# Substitutions in a minibinder against SecB

The target is SecB, a protein-export chaperone, from Phascolarctobacterium succinatutens. Its binding site combines helices, strands and loops, with hydrophobic side chains flanked by lysines and arginines.

Target sequence: MEIRGNSQSALRLKKIFFQDIHMENSGEKTKNVDDAQAGFRLEKPIIDEKSLKVGLRCKVEIEGVLYLQLLLIGEFEGENEEFLKRMVPNAIAIIFPYMRSQVTLMTAQPNLPPIVLPPINIKSFFQKKSTAPKRNGRLNYCFRNLSGQFLIMI

The starting binder has 70 residues and three helices: SEEEPIELVEEKVKEVRKQNPDDAELIREIFEFMKEIFQELMRQGDEQAGQDALFALLLELNYLEEEAQQ

Predicted structure:
Amino acid sequence: MEIRGNSQSALRLKKIFFQDIHMENSGEKTKNVDDAQAGFRLEKPIIDEKSLKVGLRCKVEIEGVLYLQLLLIGEFEGENEEFLKRMVPNAIAIIFPYMRSQVTLMTAQPNLPPIVLPPINIKSFFQKKSTAPKRNGRLNYCFRNLSGQFLIMI
Amino acid sequence: SEEEPIELVEEKVKEVRKQNPDDAELIREIFEFMKEIFQELMRQGDEQAGQDALFALLLELNYLEEEAQQ
């Protein structure tokens, strides 16, 4: 995939792959997927001349039932380090749908109800009267799907 | 509608810039690029791609906040 900025520069996706997928499924049934929690973390972006490597980590947990962690790697090319530093969020946005799809696939287990990462709604991260906690000064994100609430873990 | 999500993110950008003075100009440039991308995606009617773009920016901001606290 290629994103064009101005006429002189483009961000090109060269590789994308899941470097690590770890799932522990107890086989227990859950009747309440509202206990499901999901979080995301960005690994340190690595820029070397014309190369940008981003890592997106996702963790999905249902206590006593499921533990799933994935690491998705995207390797990109661009004109120079200055350009690439500015394009880190664009790189994440390009690879994010692959993570969403993989989570859906991995959680389609016989003992679980459907678990789908909900569509992103930015406003929900800033709601004052949300059920999401606003403690500790860190940015905390909540995702809702049809079955539960997800949190972004730092 | 599309300005509201971008306005919320802009306030977060300001917070992160204060916490990261050495990278404040870079963070501003990142926001301006992502704002242009968001606005173009919304103009194209691709609301989910626009929301995903803003989410990707929030992930980068969260990383930078964590780094600044070390």
């Amino acid at each position: 995939m290629e994103i064009r900025g101005n006429s002189q520069s483009a961000l090109r996706l060269k590789k994308i792959f899941f470097q690590d997928i770890h799932m522990e499924n107890s086989g227990e049934k859950t009747k309440n997927v509202d206990d499901a929690q999901a979080g995301f973390r960005l690994e340190k972006p690595i820029i070397d001349e014309k190369s940008l490597k981003v890592g997106l980590r996702c963790k999905v947990e249902i206590e006593g039932v499921l533990y799933l962690q994935l690491l998705l790697i995207g390797e990109f090319e661009g004109e120079n380090e200055e350009f690439l530093k500015r394009m880190v969020p664009n790189a994440i946005a390009i690879i994010f749908p692959y993570m969403r799809s993989q989570v859906t696939l991995m959680t389609a287990q016989p003992n679980l109800p459907p678990i789908v990462l909900p569509p992103i709604n930015i406003k929900s991260f800033f709601q004052k009267k949300s059920t999401a906690p606003k403690r500790n000064g860190r940015l905390n994100y909540c995702f809702r799907n049809l079955s539960g609430q997800f949190l972004i873990m730092i | 509608s599309e300005e509201e999500p971008i306005e919320l993110v802009e306030e977060k950008v300001k917070e992160v810039r204060k916490q990261n003075p050495d990278d404040a100009e870079l963070i501003r440039e990142i926001f301006e690029f992502m704002k242009e991308i968001f606005q173009e995606l919304m103009r194209q009617g691709d609301e989910q791609a626009g929301q995903d773009a803003l989410f990707a920016l929030l992930l980068e901001l969260n990383y930078l906040e964590e780094e600044a606290q070390q």

All structures and binding outcomes here are computed, not measured. Each variant is built on the template, the best design so far, and compared with it.

## Y63F

Is Y63F predicted to enhance affinity, reduce it or leave it unchanged? It leaves it about unchanged.

Binder Tyr63, in helix 3, rests against target Leu42, Lys44 and Pro45. Phenylalanine keeps these contacts, suggesting that the hydroxyl adds little. The template keeps tyrosine.

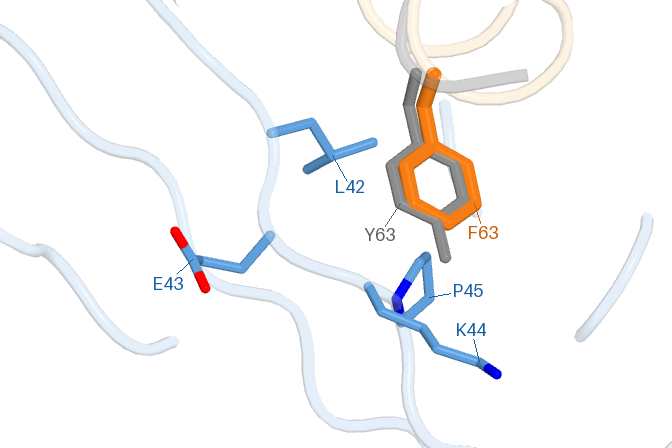
Y63F beside target Leu42, Lys44 and Pro45, with the old side chain gray, the new one orange and target residues blue. The close-ups each come from a single predicted structure, whose polar contacts are dashed; the text counts only contacts that most of the models share.

## L59K

Should the L59K variant bind worse than the template? Yes, it is predicted to be far worse.

Binder Leu59, in helix 3, lies against target Phe40. With lysine, the model finds no reliable binding arrangement. Burying a charge against a hydrophobic surface is a likely cause, and leucine stays.

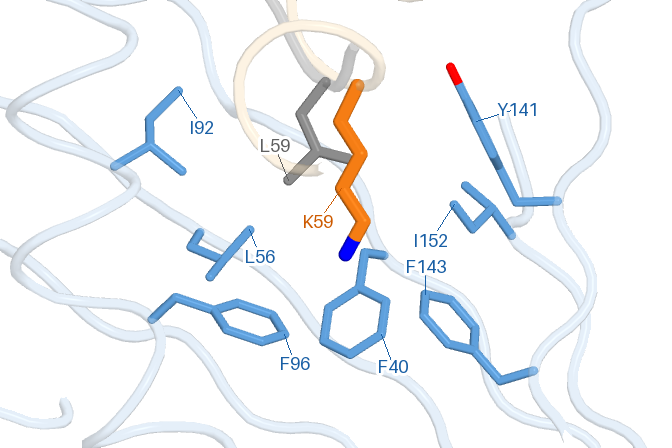
L59K laid onto the earlier pose, near target Phe40, Ile92 and Phe96.

## E4V/I37V/Q48E

If E4V/I37V/Q48E were built, would it beat the template? Probably not; it is expected to fall far short.

In the template, binder Glu4 forms a salt bridge with target Lys123, binder Ile37 grazes target Asn90, and binder Gln48 meets target Pro119. The variant cannot be placed with confidence and is dropped. It removes one negative charge, shortens a hydrophobic side chain and adds a charge elsewhere, but the blame cannot be divided.

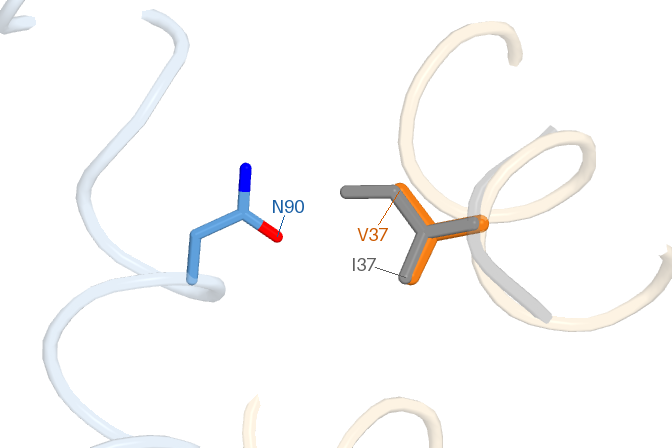
I37V laid onto the earlier pose, near target Asn90.

## F33N

Is the F33N variant a stronger binder? Yes, it is predicted to be stronger.

Binder Phe33, in helix 2, only brushes target Arg86. Asparagine instead forms a hydrogen bond with target Asn90, so a small amide seems to suit this polar spot better than an underused ring. Meanwhile, the salt bridge to target Lys123 passes from binder Glu4 to Glu2. This variant becomes the template.

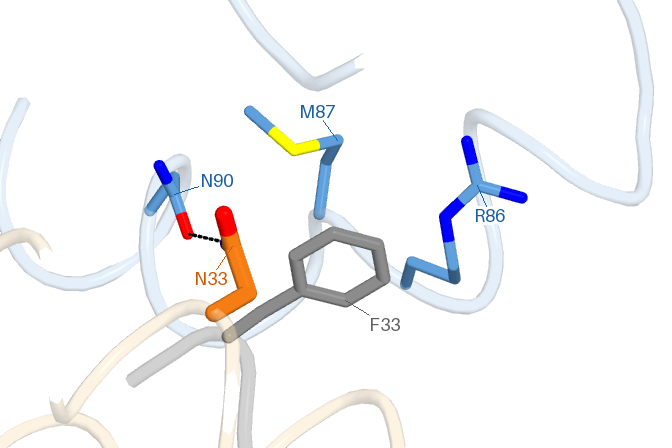
F33N with target Arg86, Met87 and Asn90.

## A56I

Does the A56I variant hold the target as well as the template does? Yes, about as well in the prediction.

Binder Ala56, in helix 3, sits against target Pro89, Ile92 and Ala93. Isoleucine also reaches target Phe96, but binder Asn33 loses its hydrogen bond. These changes may offset each other, and alanine stays.

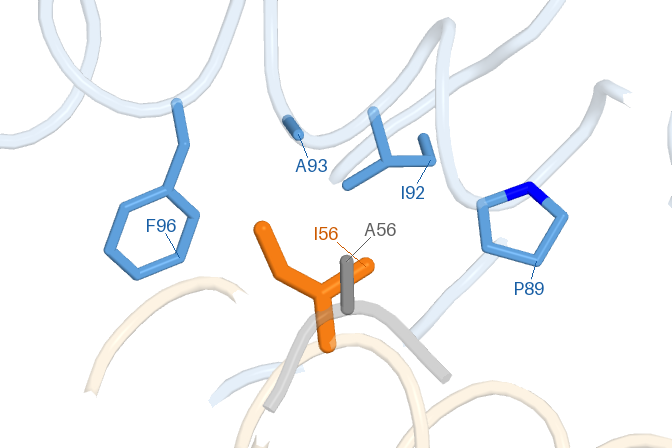
A56I among target Pro89, Ile92, Ala93 and Phe96.

## K12Y/L58I/E66D

Is K12Y/L58I/E66D enhancing, neutral or detrimental? Its computed effect is roughly neutral.

In helix 1, binder Tyr12 touches target Phe126, as lysine did. In helix 3, binder Ile58 keeps leucine's contacts with target Phe125 and Phe126 and adds Ile122. The shorter binder Asp66 loses glutamate's salt bridge to target Arg41 and hydrogen bond to target Asn140. Gains could be masking losses, and the set is not adopted.

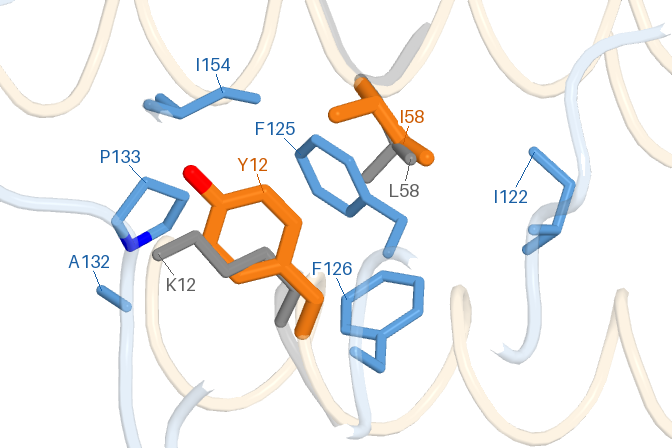
L58I and K12Y near target Ile122, Phe125 and Phe126.

## Q48M

Should we expect weaker binding from Q48M? No, it should bind about like the template.

Binder Gln48, in helix 3, touches target Pro119 and hydrogen-bonds to the backbone of target Ile120. Methionine gives up that bond while lying against target Arg100 and Pro119, apparently an even trade. Glutamine stays.

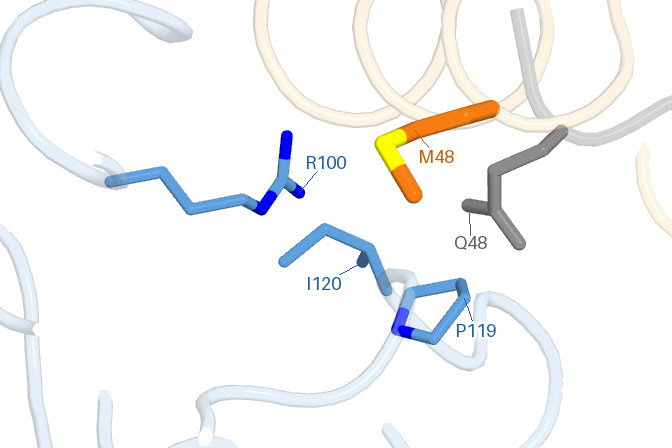
Q48M beside target Arg100, Pro119 and Ile120.

## I37N

Would an I37N variant outperform the template? Probably not; the prediction puts them about level.

At binder position 37, in helix 2, both side chains only skim target Asn90. Unlike Asn33, this asparagine gains no hydrogen bond, so an amide evidently needs the right placement. Isoleucine stays.

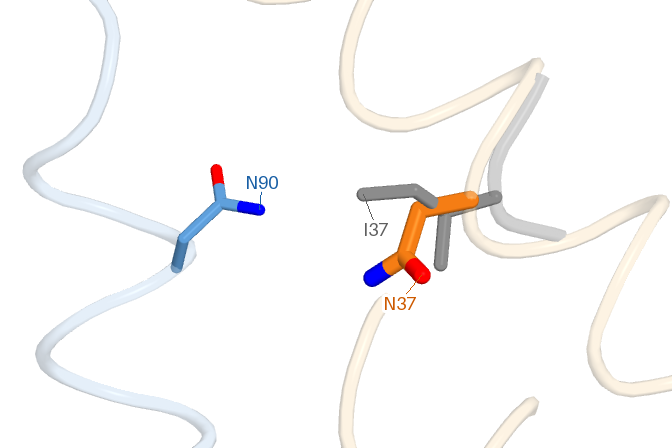
I37N near target Asn90.

## F55W

Does F55W make a stronger binder? No, its predicted binding is about the same.

Binder Phe55, in helix 3, nestles among target Phe40, Phe96, Ile120 and Phe125. Tryptophan exchanges the contact with target Phe125 for Met153 and keeps the rest. The pocket appears to accept a larger ring without rewarding it, so phenylalanine remains.

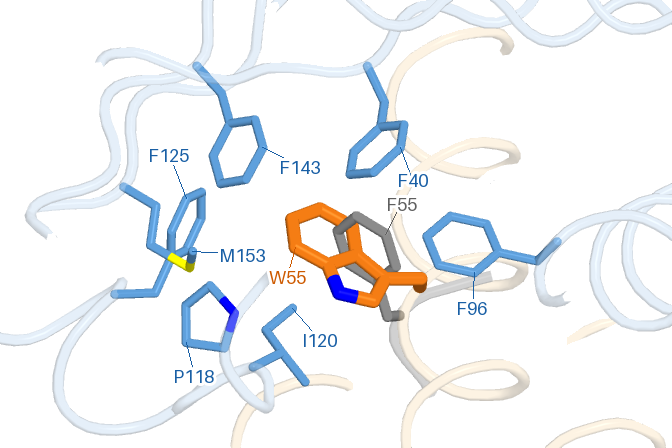
F55W among target Phe40, Phe96, Ile120, Phe125 and Met153.

## L58R

Does the L58R variant keep the template's grip on SecB? No, it is predicted to hold far less well.

Arginine at binder position 58 still touches target Phe125 and Phe126, as leucine does. However, binder Gln48 and Gln51 lose their hydrogen bonds to the target backbone. Since isoleucine appeared in a neutral variant, the likely problem is a long, charged side chain in a hydrophobic patch. Leucine stays.

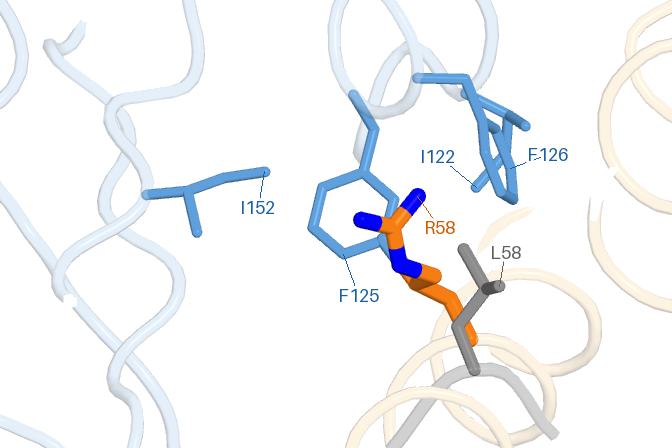
L58R beside target Ile122, Phe125 and Phe126.

## P5D/K12Y/E15K

Does P5D/K12Y/E15K raise affinity, lower it or make no difference? It raises the predicted affinity.

All three substitutions lie in helix 1. Binder Asp5 retains proline's contact with target Ile122 and adds a salt bridge to target Lys123, which binder Glu4 also engages again. Binder Tyr12 meets both target Phe125 and Phe126, where lysine met only Phe126. Binder position 15 has no lasting target contact before or after.

Charge pairing and aromatic packing are both plausible contributors, but no substitution is tested alone, and K12Y also appeared in a neutral variant. All three enter the template.

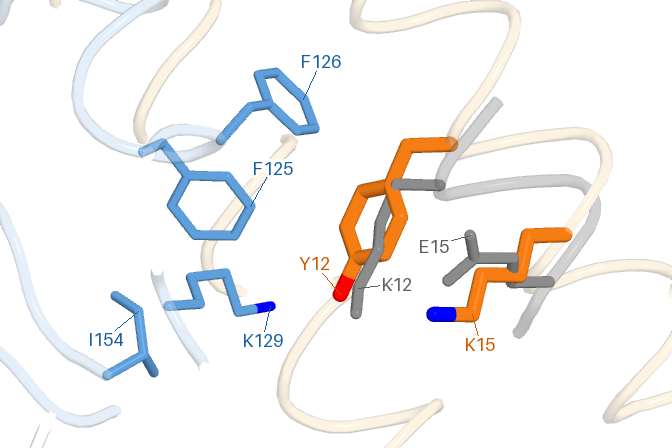
K12Y and E15K near target Phe125, Phe126 and Lys129.

## E29A

Should the E29A variant bind less well than the new template? No, the model expects much the same binding.

Binder Glu29, in helix 2, leans on target Arg86, which alanine scarcely reaches. Despite the opposite charges, the template shows no salt bridge here, which may explain why trimming costs little. Glutamate is kept.

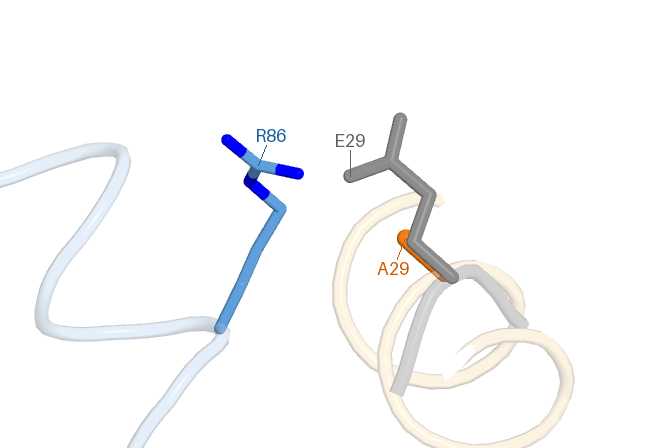
E29A beside target Arg86.

## R17Q

If made, would R17Q improve on the template? Probably not; they are expected to be about even.

Neither arginine nor glutamine at binder position 17, in helix 1, makes a persistent target contact. Removing a charge away from the interface seems to matter little, and arginine stays.

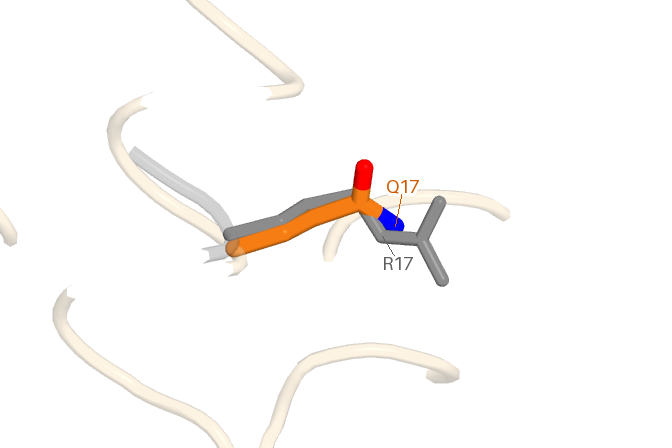
R17Q, with no target residue close enough to be drawn.

## V9D

Is V9D a stronger binder? No, it is predicted to be weaker.

Binder Val9, in helix 1, lightly touches target Ile122 and Phe126. Aspartate makes no stable contact, and the binder shifts. Binder Asp5 loses target Ile122 and Lys123, while binder Ile6 and Glu7 meet target Phe126. A charge beside this hydrophobic patch, or aspartate's poor helix-forming tendency, may displace the helix. Valine stays.

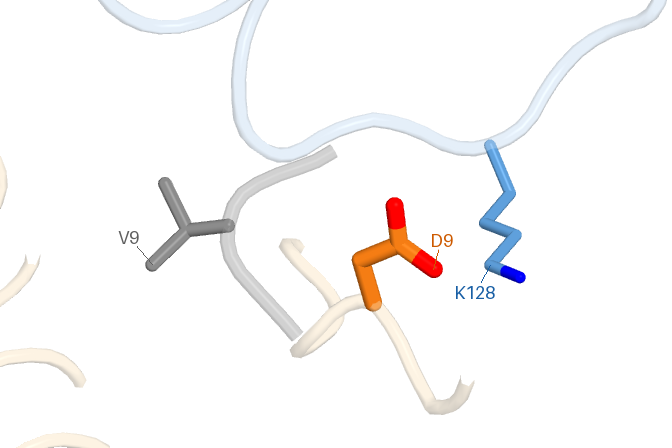
V9D near target Lys128, with the old binder laid onto the new pose.

## V13A/Q48M/E60V

Does V13A/Q48M/E60V hold on as well as the template? Yes, about equally well in the model.

Binder position 13, in helix 1, makes no regular target contact with either side chain. Binder Met48 keeps glutamine's contact with target Arg100 and adds Pro119. Binder Val60, in helix 3, touches target Val88 and Pro89 just as glutamate does, hinting that this contact needs no charge. The template is unchanged.

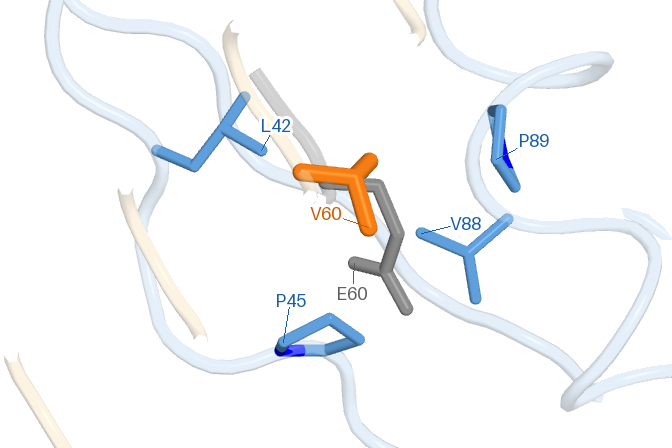
E60V near target Leu42, Pro45, Val88 and Pro89.

## Q48M

On the current template, is Q48M alone helpful, neutral or harmful? It is predicted to be about neutral.

Binder Gln48 now rests on target Arg100, and methionine extends the contact to target Pro119. As on the earlier template, the more hydrophobic side chain brings no clear benefit, so glutamine remains.

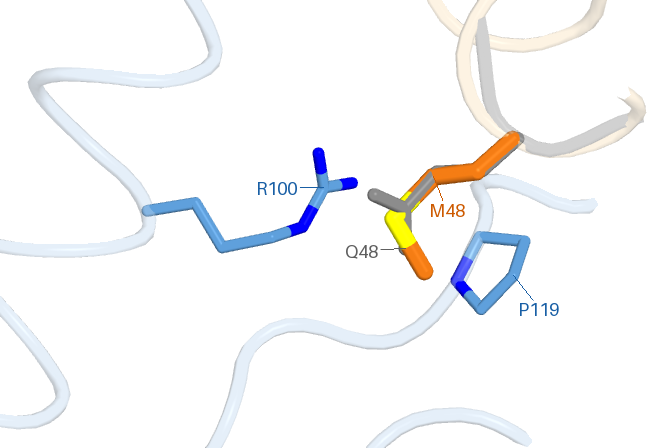
Q48M with target Arg100 and Pro119.

## The resulting design

The best design carries P5D/K12Y/E15K/F33N. Its interface is modeled with confidence, and it is predicted to bind better than the starting design.

Final sequence: SEEEDIELVEEYVKKVRKQNPDDAELIREIFENMKEIFQELMRQGDEQAGQDALFALLLELNYLEEEAQQ

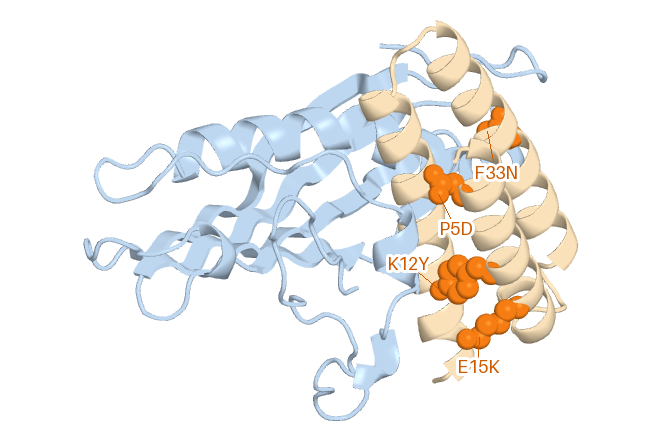
The final complex, with the target pale blue, the binder pale orange and side chains that differ from the start as orange spheres.

## What SecB wants from a binder

The predictions favor a hydrophobic center on binder helix 3. Position 55 takes an aromatic ring against target Phe40, Phe96 and Ile120, and position 56 accepts alanine or isoleucine. Leucine suits positions 58 and 59, while either phenylalanine or tyrosine serves at 63.

Around that center, they favor well-placed polar groups, notably binder Asn33 facing target Asn90. The best model also pairs binder Asp52 with target Arg100, though that position is untested. On helix 1, it sets acidic residues 4 and 5 against target Lys123 and Tyr12 against target Phe125 and Phe126, with their individual contributions unresolved.

The predictions argue against arginine at binder position 58, lysine at 59, aspartate at 9 and the combination E4V/I37V/Q48E. Extra bulk at 55 or 56 and methionine at 48 add no clear predicted affinity.